# Substitutions in a minibinder against a Phaeodactylibacter protein

The target is the two component regulator three Y domain-containing protein of *Phaeodactylibacter xiamenensis*, or possibly one domain of it.

Target sequence: MIFDVHQTRDGFIWIATKDGLNRYDGYRFEVFTNDSFDPFSIVSNEVWSIYEDQRGWLWLASPGGLDVYLPNTGRFFHLLPDLPGTNGDMVSFAELPDGTIWLTVNGKCWKIEGATEGLKWRPKPSGHSLPFR

Starting minibinder, 92 residues: SFEIVLFPLGISYADLVRRIEEEGYTVEDLDRIRRKKFEPYLEYMRENATDEPNPDTLTFTPEEVEEFERETEEMMEELRRLAEEAARRRAQ

Folding the sequences together gives this model.
């Protein structure tokens, strides 16, 4: 089952499916799947939505959360472990002219911090890491 | 709105606790997560450590790398303790 198709500006065709993310270069397909032994693999085999930003980064929405693919590294990075209450129907991205990116899920909007200045790891305070102990 | 931050391990602390207590995750399972997820991610952060942010890629300060290592090691040690306790209870 195919959820989204996007041709990136560099010419690849990306296909989000229930059973992997595919990239077609005009000659061969490369299949990306979750690999529990690779922290830079996609967080879920089911991918709902693909968004290419101004830099050529790919933002991927899935039931397992939000990934970003950095093409210069060939790696996927995890940003949000779970998307709230959705099966993908109400997931969309919006990019402002200054490079700011917004994610909309089920009518609620979130600003993606650092989209114009580079993504940063923010360590969770001990309490945030364990909010309901 | 809220800040979306990196979640390097792809698994929450609460979910790992649940897996230990409810699914029988062992110290060996936690050691596998350390070797396959934490250590490669830490190595990536060290290789990309810099005090000069670059908006075209993912950057980390050396201080952020040290903090990530310290906090993750503390978390893994706590999880190891929980797994050892759970294993002792199952053996009784």
């Amino acid at each position: 089952m195919i959820f989204d198709v996007h041709q990136t500006r560099d010419g690849f065709i990306w296909i989000a499916t229930k059973d992997g993310l595919n990239r077609y270069d005009g000659y061969r397909f490369e299949v990306f799947t979750n690999d529990s032994f690779d922290p830079f693999s996609i967080v879920s085999n089911e991918v709902w939505s693909i968004y290419e930003d101004q830099r050529g980064w790919l933002w991927l929405a899935s039931p397992g959360g939000l990934d970003v693919y950095l093409p210069n590294t060939g790696r996927f990075f995890h940003l949000l472990p779970d998307l709230p209450g959705t099966n993908g129907d109400m997931v969309s991205f919006a990019e402002l002219p200054d490079g700011t990116i917004w994610l909309t899920v089920n009518g609620k909007c979130w600003k993606i911090e650092g989209a114009t200045e580079g993504l940063k790891w923010r360590p969770k305070p001990s309490g945030h890491s364990l909010p309901f102990r | 709105s809220f800040e979306i931050v990196l979640f390097p391990l792809g698994i929450s602390y609460a979910d790992l606790v649940r897996r230990i207590e409810e699914e029988g995750y062992t110290v060996e399972d936690l050691d596998r997560i350390r070797r396959k997820k934490f250590e490669p991610y830490l190595e990536y952060m060290r290789e990309n450590a810099t005090d000069e942010p670059n908006p075209d890629t993912l950057t980390f300060t050396p201080e952020e790398v040290e903090e990530f290592e310290r906090e993750t090691e503390e978390m893994m040690e706590e999880l190891r303790r929980l797994a050892e306790e759970a294993a002792r209870r199952r053996a009784q």

The binder's first strand lies against target L79, and the loop after it makes a backbone hydrogen bond with target H78. Its second helix covers target F37, P39, F40 and F77, while several binder side chains gather around W121 in a target loop.

All structures and outcomes here are computed, not measured. Each variant is built on and compared with the baseline, the best design so far. Substitutions always refer to the binder.

## L6A

Binder L6, in the first strand, rests on target L79 and W121. The L6A variant is predicted to gain affinity and becomes the baseline. The alanine has no lasting target contact, and the binder shifts. The benefit may come from that repositioning, since the local contacts do not explain it.

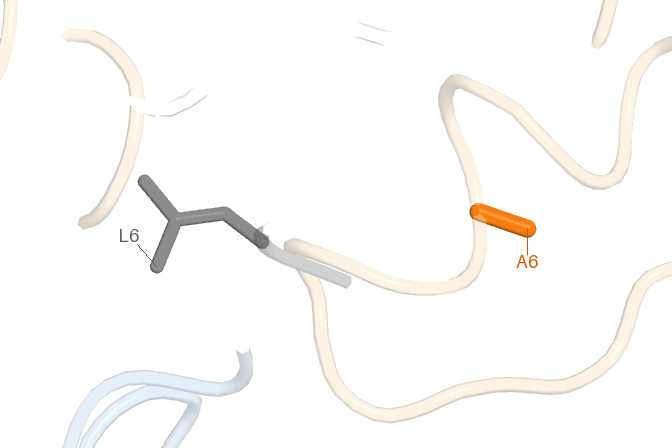
L6A, with the old binder laid onto the new pose, the old side chain gray and the new one orange; target residues, otherwise blue, are too distant to draw. The close-ups each come from a single predicted structure, whose polar contacts are dashed; some don't hold up in repeat predictions, and the text doesn't count them.

## S12T

Binder S12 sits in a loop, with no persistent target contact. S12T renders the binder less potent at binding in the prediction, so serine stays. Threonine finds no partner either, and binder K37 loses target P39. Its branched side chain may suit this loop poorly.

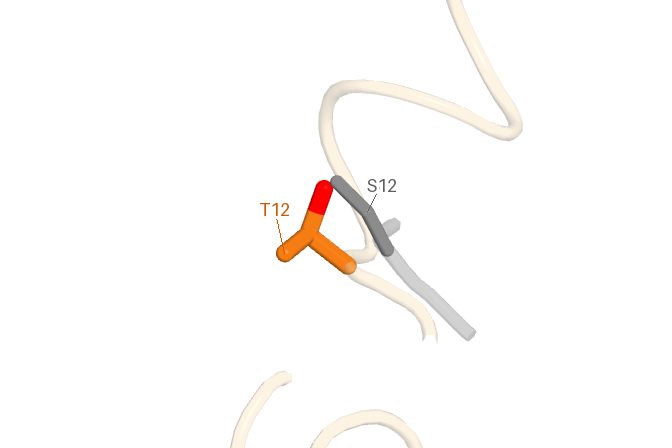
S12T, with no target residue near enough to draw.

## F7S+K37V

Binder loop residue F7 touches target H78, L79, L80, P81 and W121, and binder K37, in the second helix, touches target S36, D38 and P39. For F7S+K37V, we'd expect stronger binding than the baseline's, and both substitutions carry forward.

In a shifted pose, binder S7 pairs its backbone with target H78, hydrogen-bonds to the backbone of target K124 and P125, and touches target S126. Binder V37 meets target F37 and P39, a nonpolar patch that plausibly suits valine. Either substitution could account for the gain.

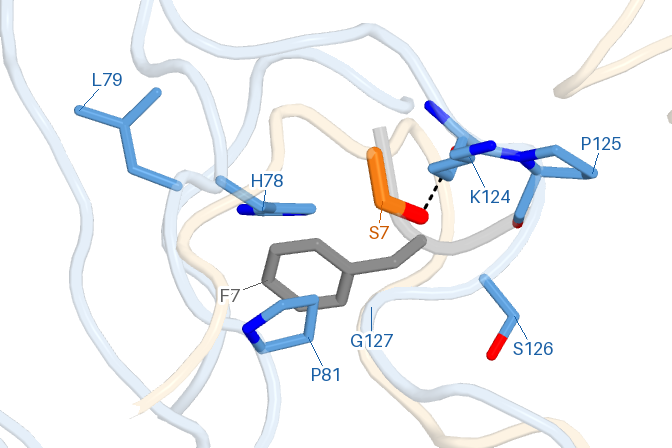
F7S among target H78, L79, P81, K124, P125 and S126.

## V5Q+S12T

Binder V5, in the strand, touches target K124, while binder S12 now grazes target S126 and H128. The V5Q+S12T variant loses a great deal of predicted affinity and is dropped.

The glutamine meets target W121 and P123, and the threonine has no steady partner. The binder moves, and its A6 loses backbone hydrogen bonds with target R122 and K124. Disrupted strand pairing is a likely cost, though S12T was already unfavorable alone.

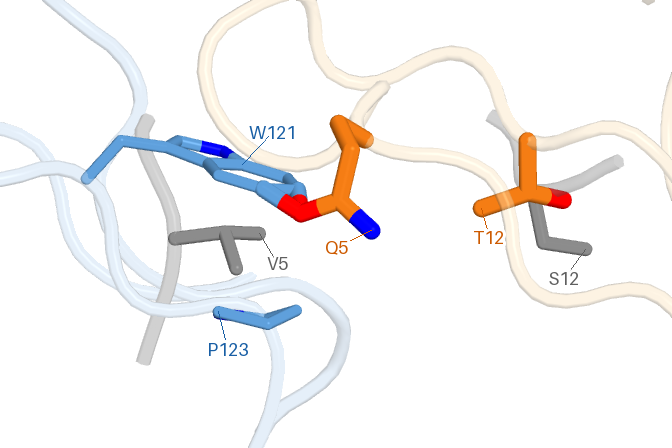
V5Q+S12T with target W121 and P123, the old binder laid onto the new pose.

## P55M+T57H

Binder loop residues P55 and T57 make only glancing contact, the first with target R55 and W57, the second with target W57, L70 and T73. P55M+T57H renders the binder neither more nor less potent in modelled binding, and the baseline stands. Methionine reaches target A115, histidine keeps the same faint contacts, and binder I11 gains a backbone bond with target G127. Added contacts need not improve a design.

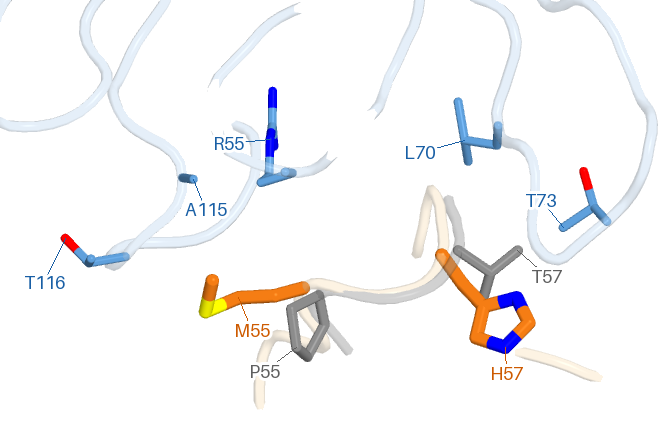
P55M+T57H near target R55, L70, T73 and A115.

## L9H+G10H+Y41P

In the loop after the strand, binder L9 brushes target H78 and P125, and binder G10 brushes target V43, G64, H78 and P81. Binder Y41, in the second helix, lies on target P39 and F40. For L9H+G10H+Y41P, we'd expect weaker binding than the baseline's.

Binder H9 touches target P125, and binder H10 hydrogen-bonds to target D38 and S41, but binder S7 loses its bonds to target H78 and P125. The proline retains only target P39 and, lacking a backbone NH, may strain the helix. None of the three is kept.

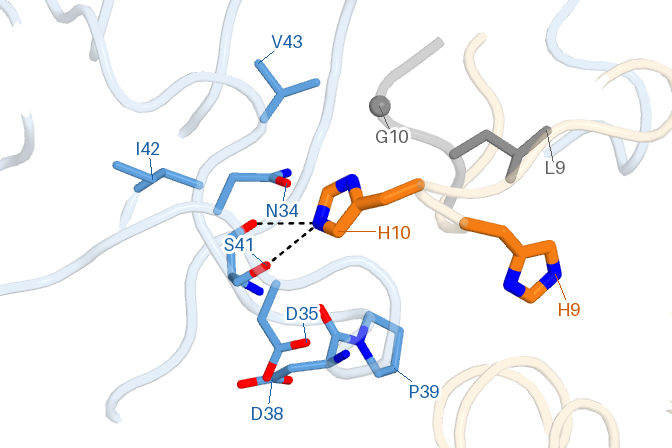
L9H+G10H with target D38, P39, S41 and V43.

## R32K+Y41Q+F60Y

From the second helix, binder R32 touches target F37, and binder Y41 touches target P39 and F40. Binder loop residue F60 touches target P123. The R32K+Y41Q+F60Y variant is predicted to lose affinity sharply and is discarded. It cannot be placed reliably, so its contacts are unknown. Losing the aromatic ring at binder position 41 is one possible cause.

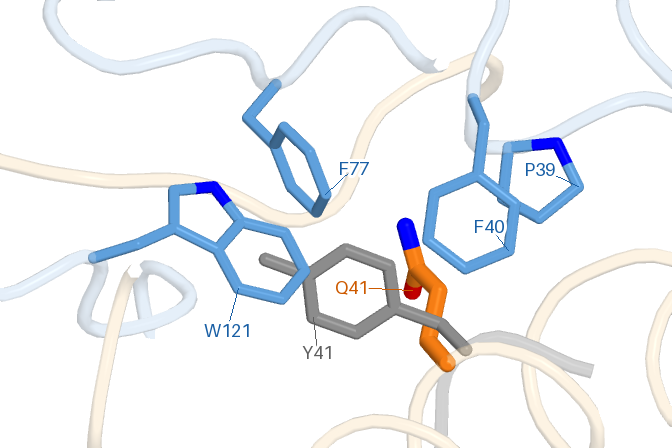
Y41Q with target P39, F40, F77 and W121.

## F2L+A6L+S12A

Binder F2, in the N-terminal loop, touches target W110. Binder A6 pairs its backbone with target R122 and K124, and binder S12 skims target S126 and H128. F2L+A6L+S12A is predicted to render the binder more potent at binding, and becomes the baseline.

The pose changes. Binder L2 nestles among target P81, D82, L83, L103 and W110, with backbone bonds to target K111 and E113. Binder L6 contacts target F77, L119, K120 and W121, with backbone bonds to target K120 and R122. Binder A12 touches target H128, and both its backbone and binder D15 hydrogen-bond to target S129.

Both leucines plausibly suit their largely hydrophobic surroundings, though the credit cannot be divided. Notice that leucine returns to position 6 with mostly different neighbors: a side chain's value seems to depend on the pose.

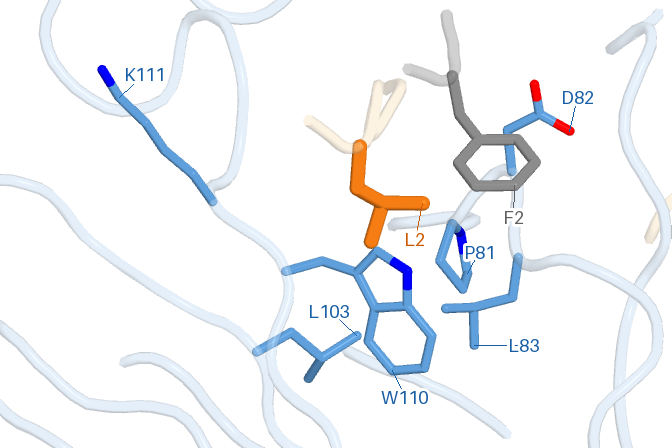
F2L among target P81, D82, L83, L103 and W110, the old binder laid onto the new pose.

## P8F

Binder loop residue P8 only just reaches target P39 and H78. For P8F, we'd expect far weaker binding than the baseline's, so proline stays. Phenylalanine presses against both residues, but the binder shifts and its L2 loses target D82 and L83. Proline restricts the backbone, and may matter more for shaping the loop than for anything it touches.

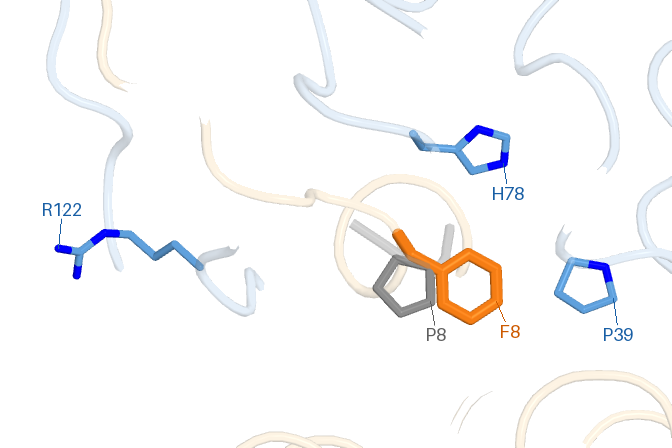
P8F with target P39, H78 and R122.

## G10N+A12Y

Binder G10 lightly touches target V43, H78, L80 and S129, while binder A12 engages target H128 and S129. The G10N+A12Y variant loses much of its computed affinity and is set aside.

Asparagine meets target P125, while tyrosine merely grazes target H78 and the loop around target D38. Binder L2 and E3 both lose target D82. The binder's loop may need glycine's flexibility, a small residue at position 12, or both.

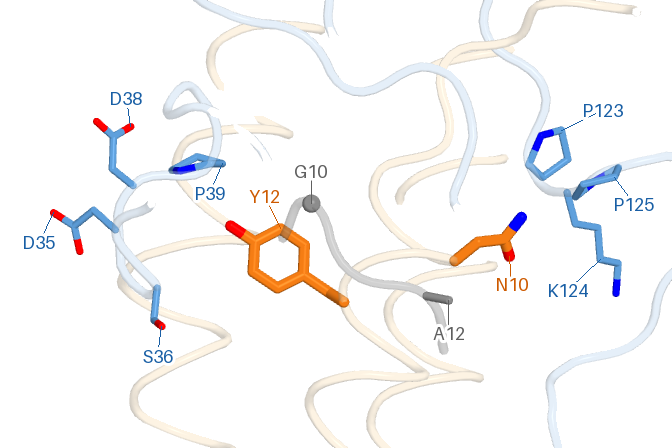
G10N+A12Y with target D35, S36, D38, P39 and P125, the old binder laid onto the new pose.

## E3R+L6K+E78S

Near the N-terminus, binder E3 pairs its backbone with target D82 and forms a salt bridge with target R122. Binder L6 lies against target F77, L119 and W121, and binder E78, in the third helix, forms a salt bridge with target K124. E3R+L6K+E78S renders the binder far less potent in predicted binding and is not kept.

No dependable pose emerges. Removing acidic partners of basic target residues and putting lysine in a hydrophobic site could each contribute.

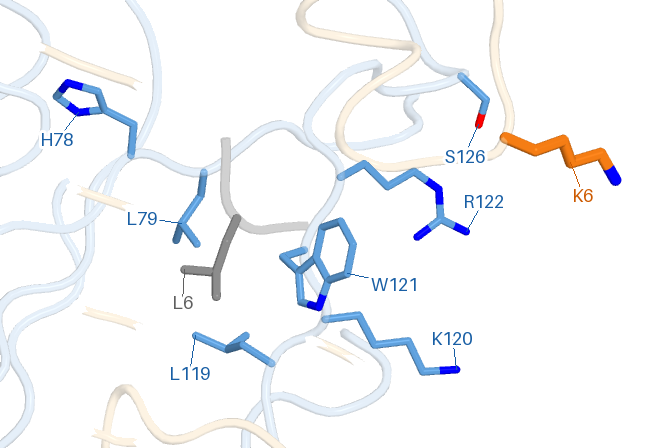
L6K laid onto the earlier design's pose, with target H78, L79, L119, W121 and R122.

## D15N+M45V

Binder D15, in the first helix, hydrogen-bonds to target S129, and binder M45, in the second, touches target W121. For D15N+M45V, we'd expect much weaker binding, and the baseline holds. Neither new residue keeps a stable contact, and as the binder moves, its L2 loses target L83 and W110. Valine may be too short to reach the tryptophan, and neutral asparagine may be a poorer partner for the serine.

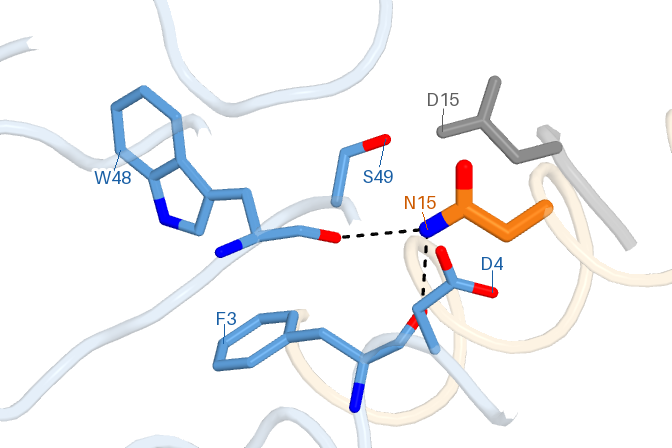
D15N with target F3, D4, W48 and S49, the old binder laid onto the new pose.

## L6V

Binder L6 fills the space beside target F77, L119, K120 and W121. The L6V variant is predicted to lose affinity, so leucine remains. Valine keeps target F77 and W121 but misses the other two, and its backbone partners move from target K120 and R122 to R122 and K124. The binder's bonds to target S129 also vanish. In this pose, leucine's reach probably helps hold the chains in register.

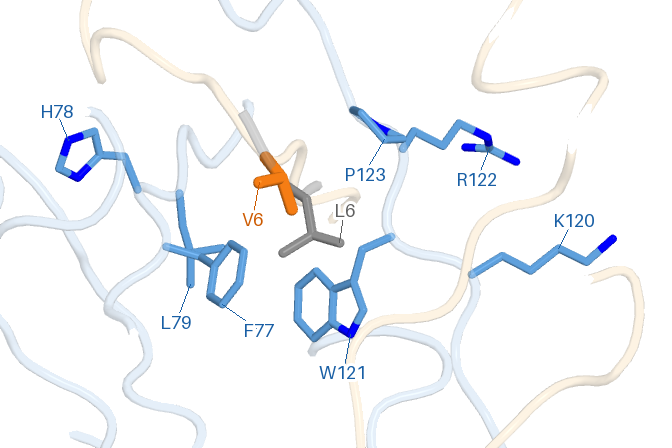
L6V with target F77, K120, W121 and R122.

## P8A+V37Y

Binder P8 sits at the edge of target P39 and H78, and binder V37 rests on target F37 and P39. P8A+V37Y is expected to render the binder far less potent at binding, and is dropped. Its placement is too uncertain to read contacts from. Alanine may loosen the loop, or tyrosine may crowd the patch that valine fits.

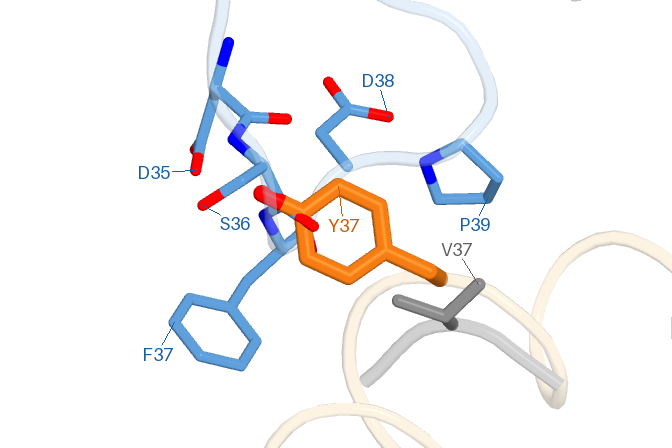
V37Y laid onto the earlier design's pose, beside target D35 through P39.

## E3D+L6Q

Binder E3 engages target D82 and R122, and binder L6 combines hydrophobic packing with backbone bonds to target K120 and R122. For E3D+L6Q, we'd expect binding far below the baseline's, and neither substitution is kept.

Aspartate preserves the salt bridge with target R122 but loses the backbone bond with target D82. Glutamine touches target L119 and W121 but gives up target F77 and the backbone pairing. A polar side chain probably suits this site poorly, although its effect is not isolated.

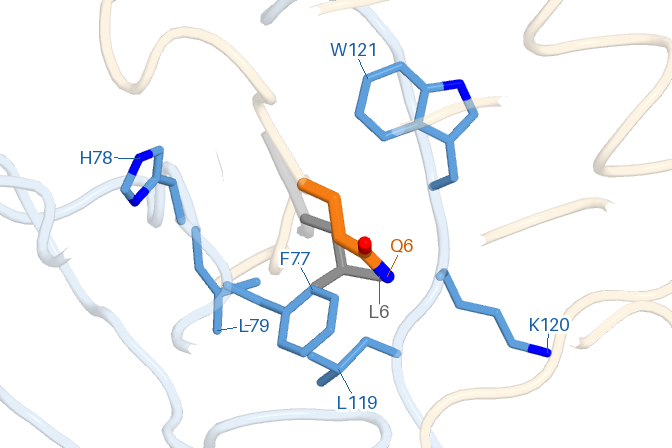
L6Q with target F77, L119, K120 and W121.

## L2D+I33F+F68Q

Binder L2 occupies the pocket around target L83, L103 and W110. Binder I33, in the second helix, grazes target F37, and binder F68, in the third, lies on target W121. The L2D+I33F+F68Q variant suffers a large loss of predicted affinity and is discarded. Without a reliable pose we can only infer why: burying aspartate's charge would be costly, and glutamine removes an aromatic partner of the tryptophan.

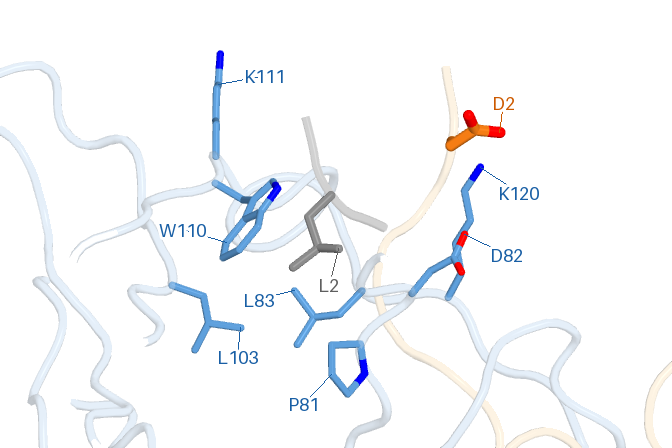
L2D laid onto the earlier design's pose, among target P81, D82, L83, L103 and W110.

## A12Y+Y44M+F68Y

Binder A12 contacts target H128 and S129, binder Y44 in the second helix covers target F40, R75 and F77, and binder F68 touches target W121. A12Y+Y44M+F68Y renders the binder much less potent in modelled binding, leaving the baseline unchanged. No trustworthy arrangement is found. Both variants containing A12Y fare badly, which suggests crowding there, but each carries other substitutions.

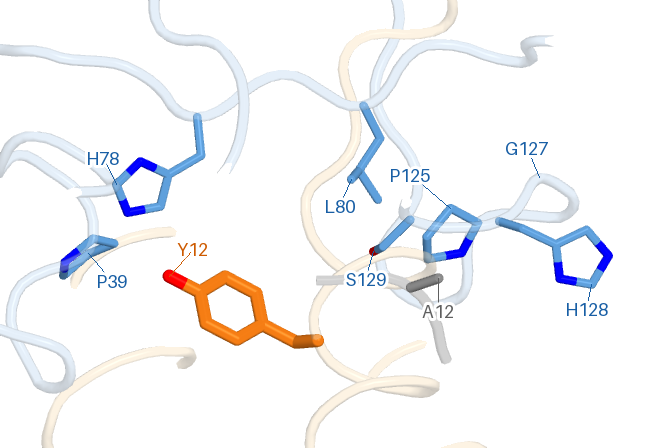
A12Y laid onto the earlier design's pose, with target H78, L80, H128 and S129.

## P8S+T57V

Binder P8 makes marginal contact with target P39 and H78, as binder T57 does with target W57. For P8S+T57V, we'd expect far weaker binding than the baseline's, and the pair is dropped.

Serine meets target W121, while valine skims target W57, L70 and N72. The binder shifts, its S1 losing target E113 and its L2 losing target D82. Every variant replacing this proline fares much worse, consistent with a role in loop shape.

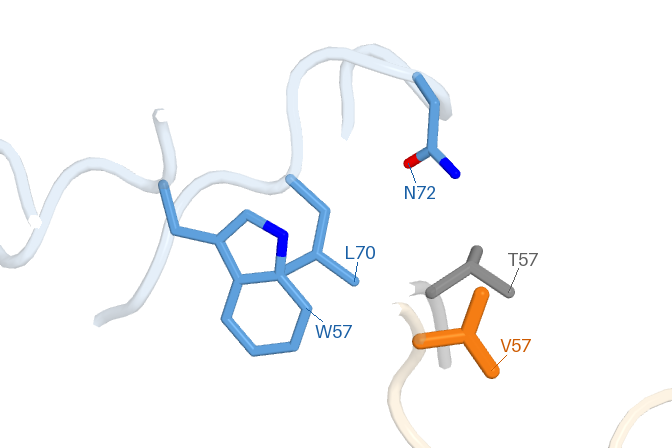
T57V near target W57, L70 and N72.

## The resulting design

The best design is the baseline established by F2L+A6L+S12A. It differs from the start by F2L+F7S+S12A+K37V, has a confidently modelled interface, and is predicted to bind far better.

Final sequence: SLEIVLSPLGIAYADLVRRIEEEGYTVEDLDRIRRKVFEPYLEYMRENATDEPNPDTLTFTPEEVEEFERETEEMMEELRRLAEEAARRRAQ

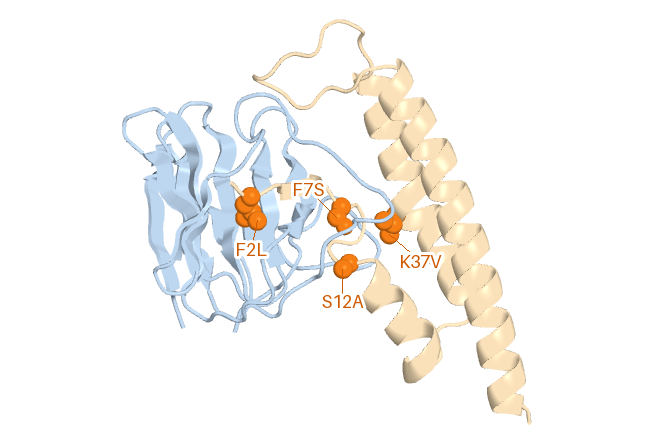
The whole final complex, with the target pale blue, the binder pale orange and side chains that differ from the start as orange spheres.

## What this target wants from a binder

The predictions favor an extended binder N-terminus whose backbone pairs with target H78, L80 and D82, and with target K120 and R122. They favor leucine at binder position 2, in the pocket by target L103 and W110, and, in this pose, leucine at position 6 against target F77, L119 and W121. The following binder loop does best with S7, P8, G10 and a small A12, though among these only the proline was replaced on its own.

Further along, the favored design sets nonpolar V37 and aromatic Y41 and Y44 against target F37, P39, F40 and F77. Binder M45, F60 and F68 surround target W121, and the binder's acidic E3, D15 and E78 meet target R122, S129 and K124, respectively. These preferences rest on modelled contacts and combined substitutions.

The predictions argue against replacing binder P8, shortening L6 in the final pose, or putting a branched or bulky residue at position 12. Less directly, they disfavor charged or polar side chains at positions 2 and 6, and the loss of aromatic rings from the second helix.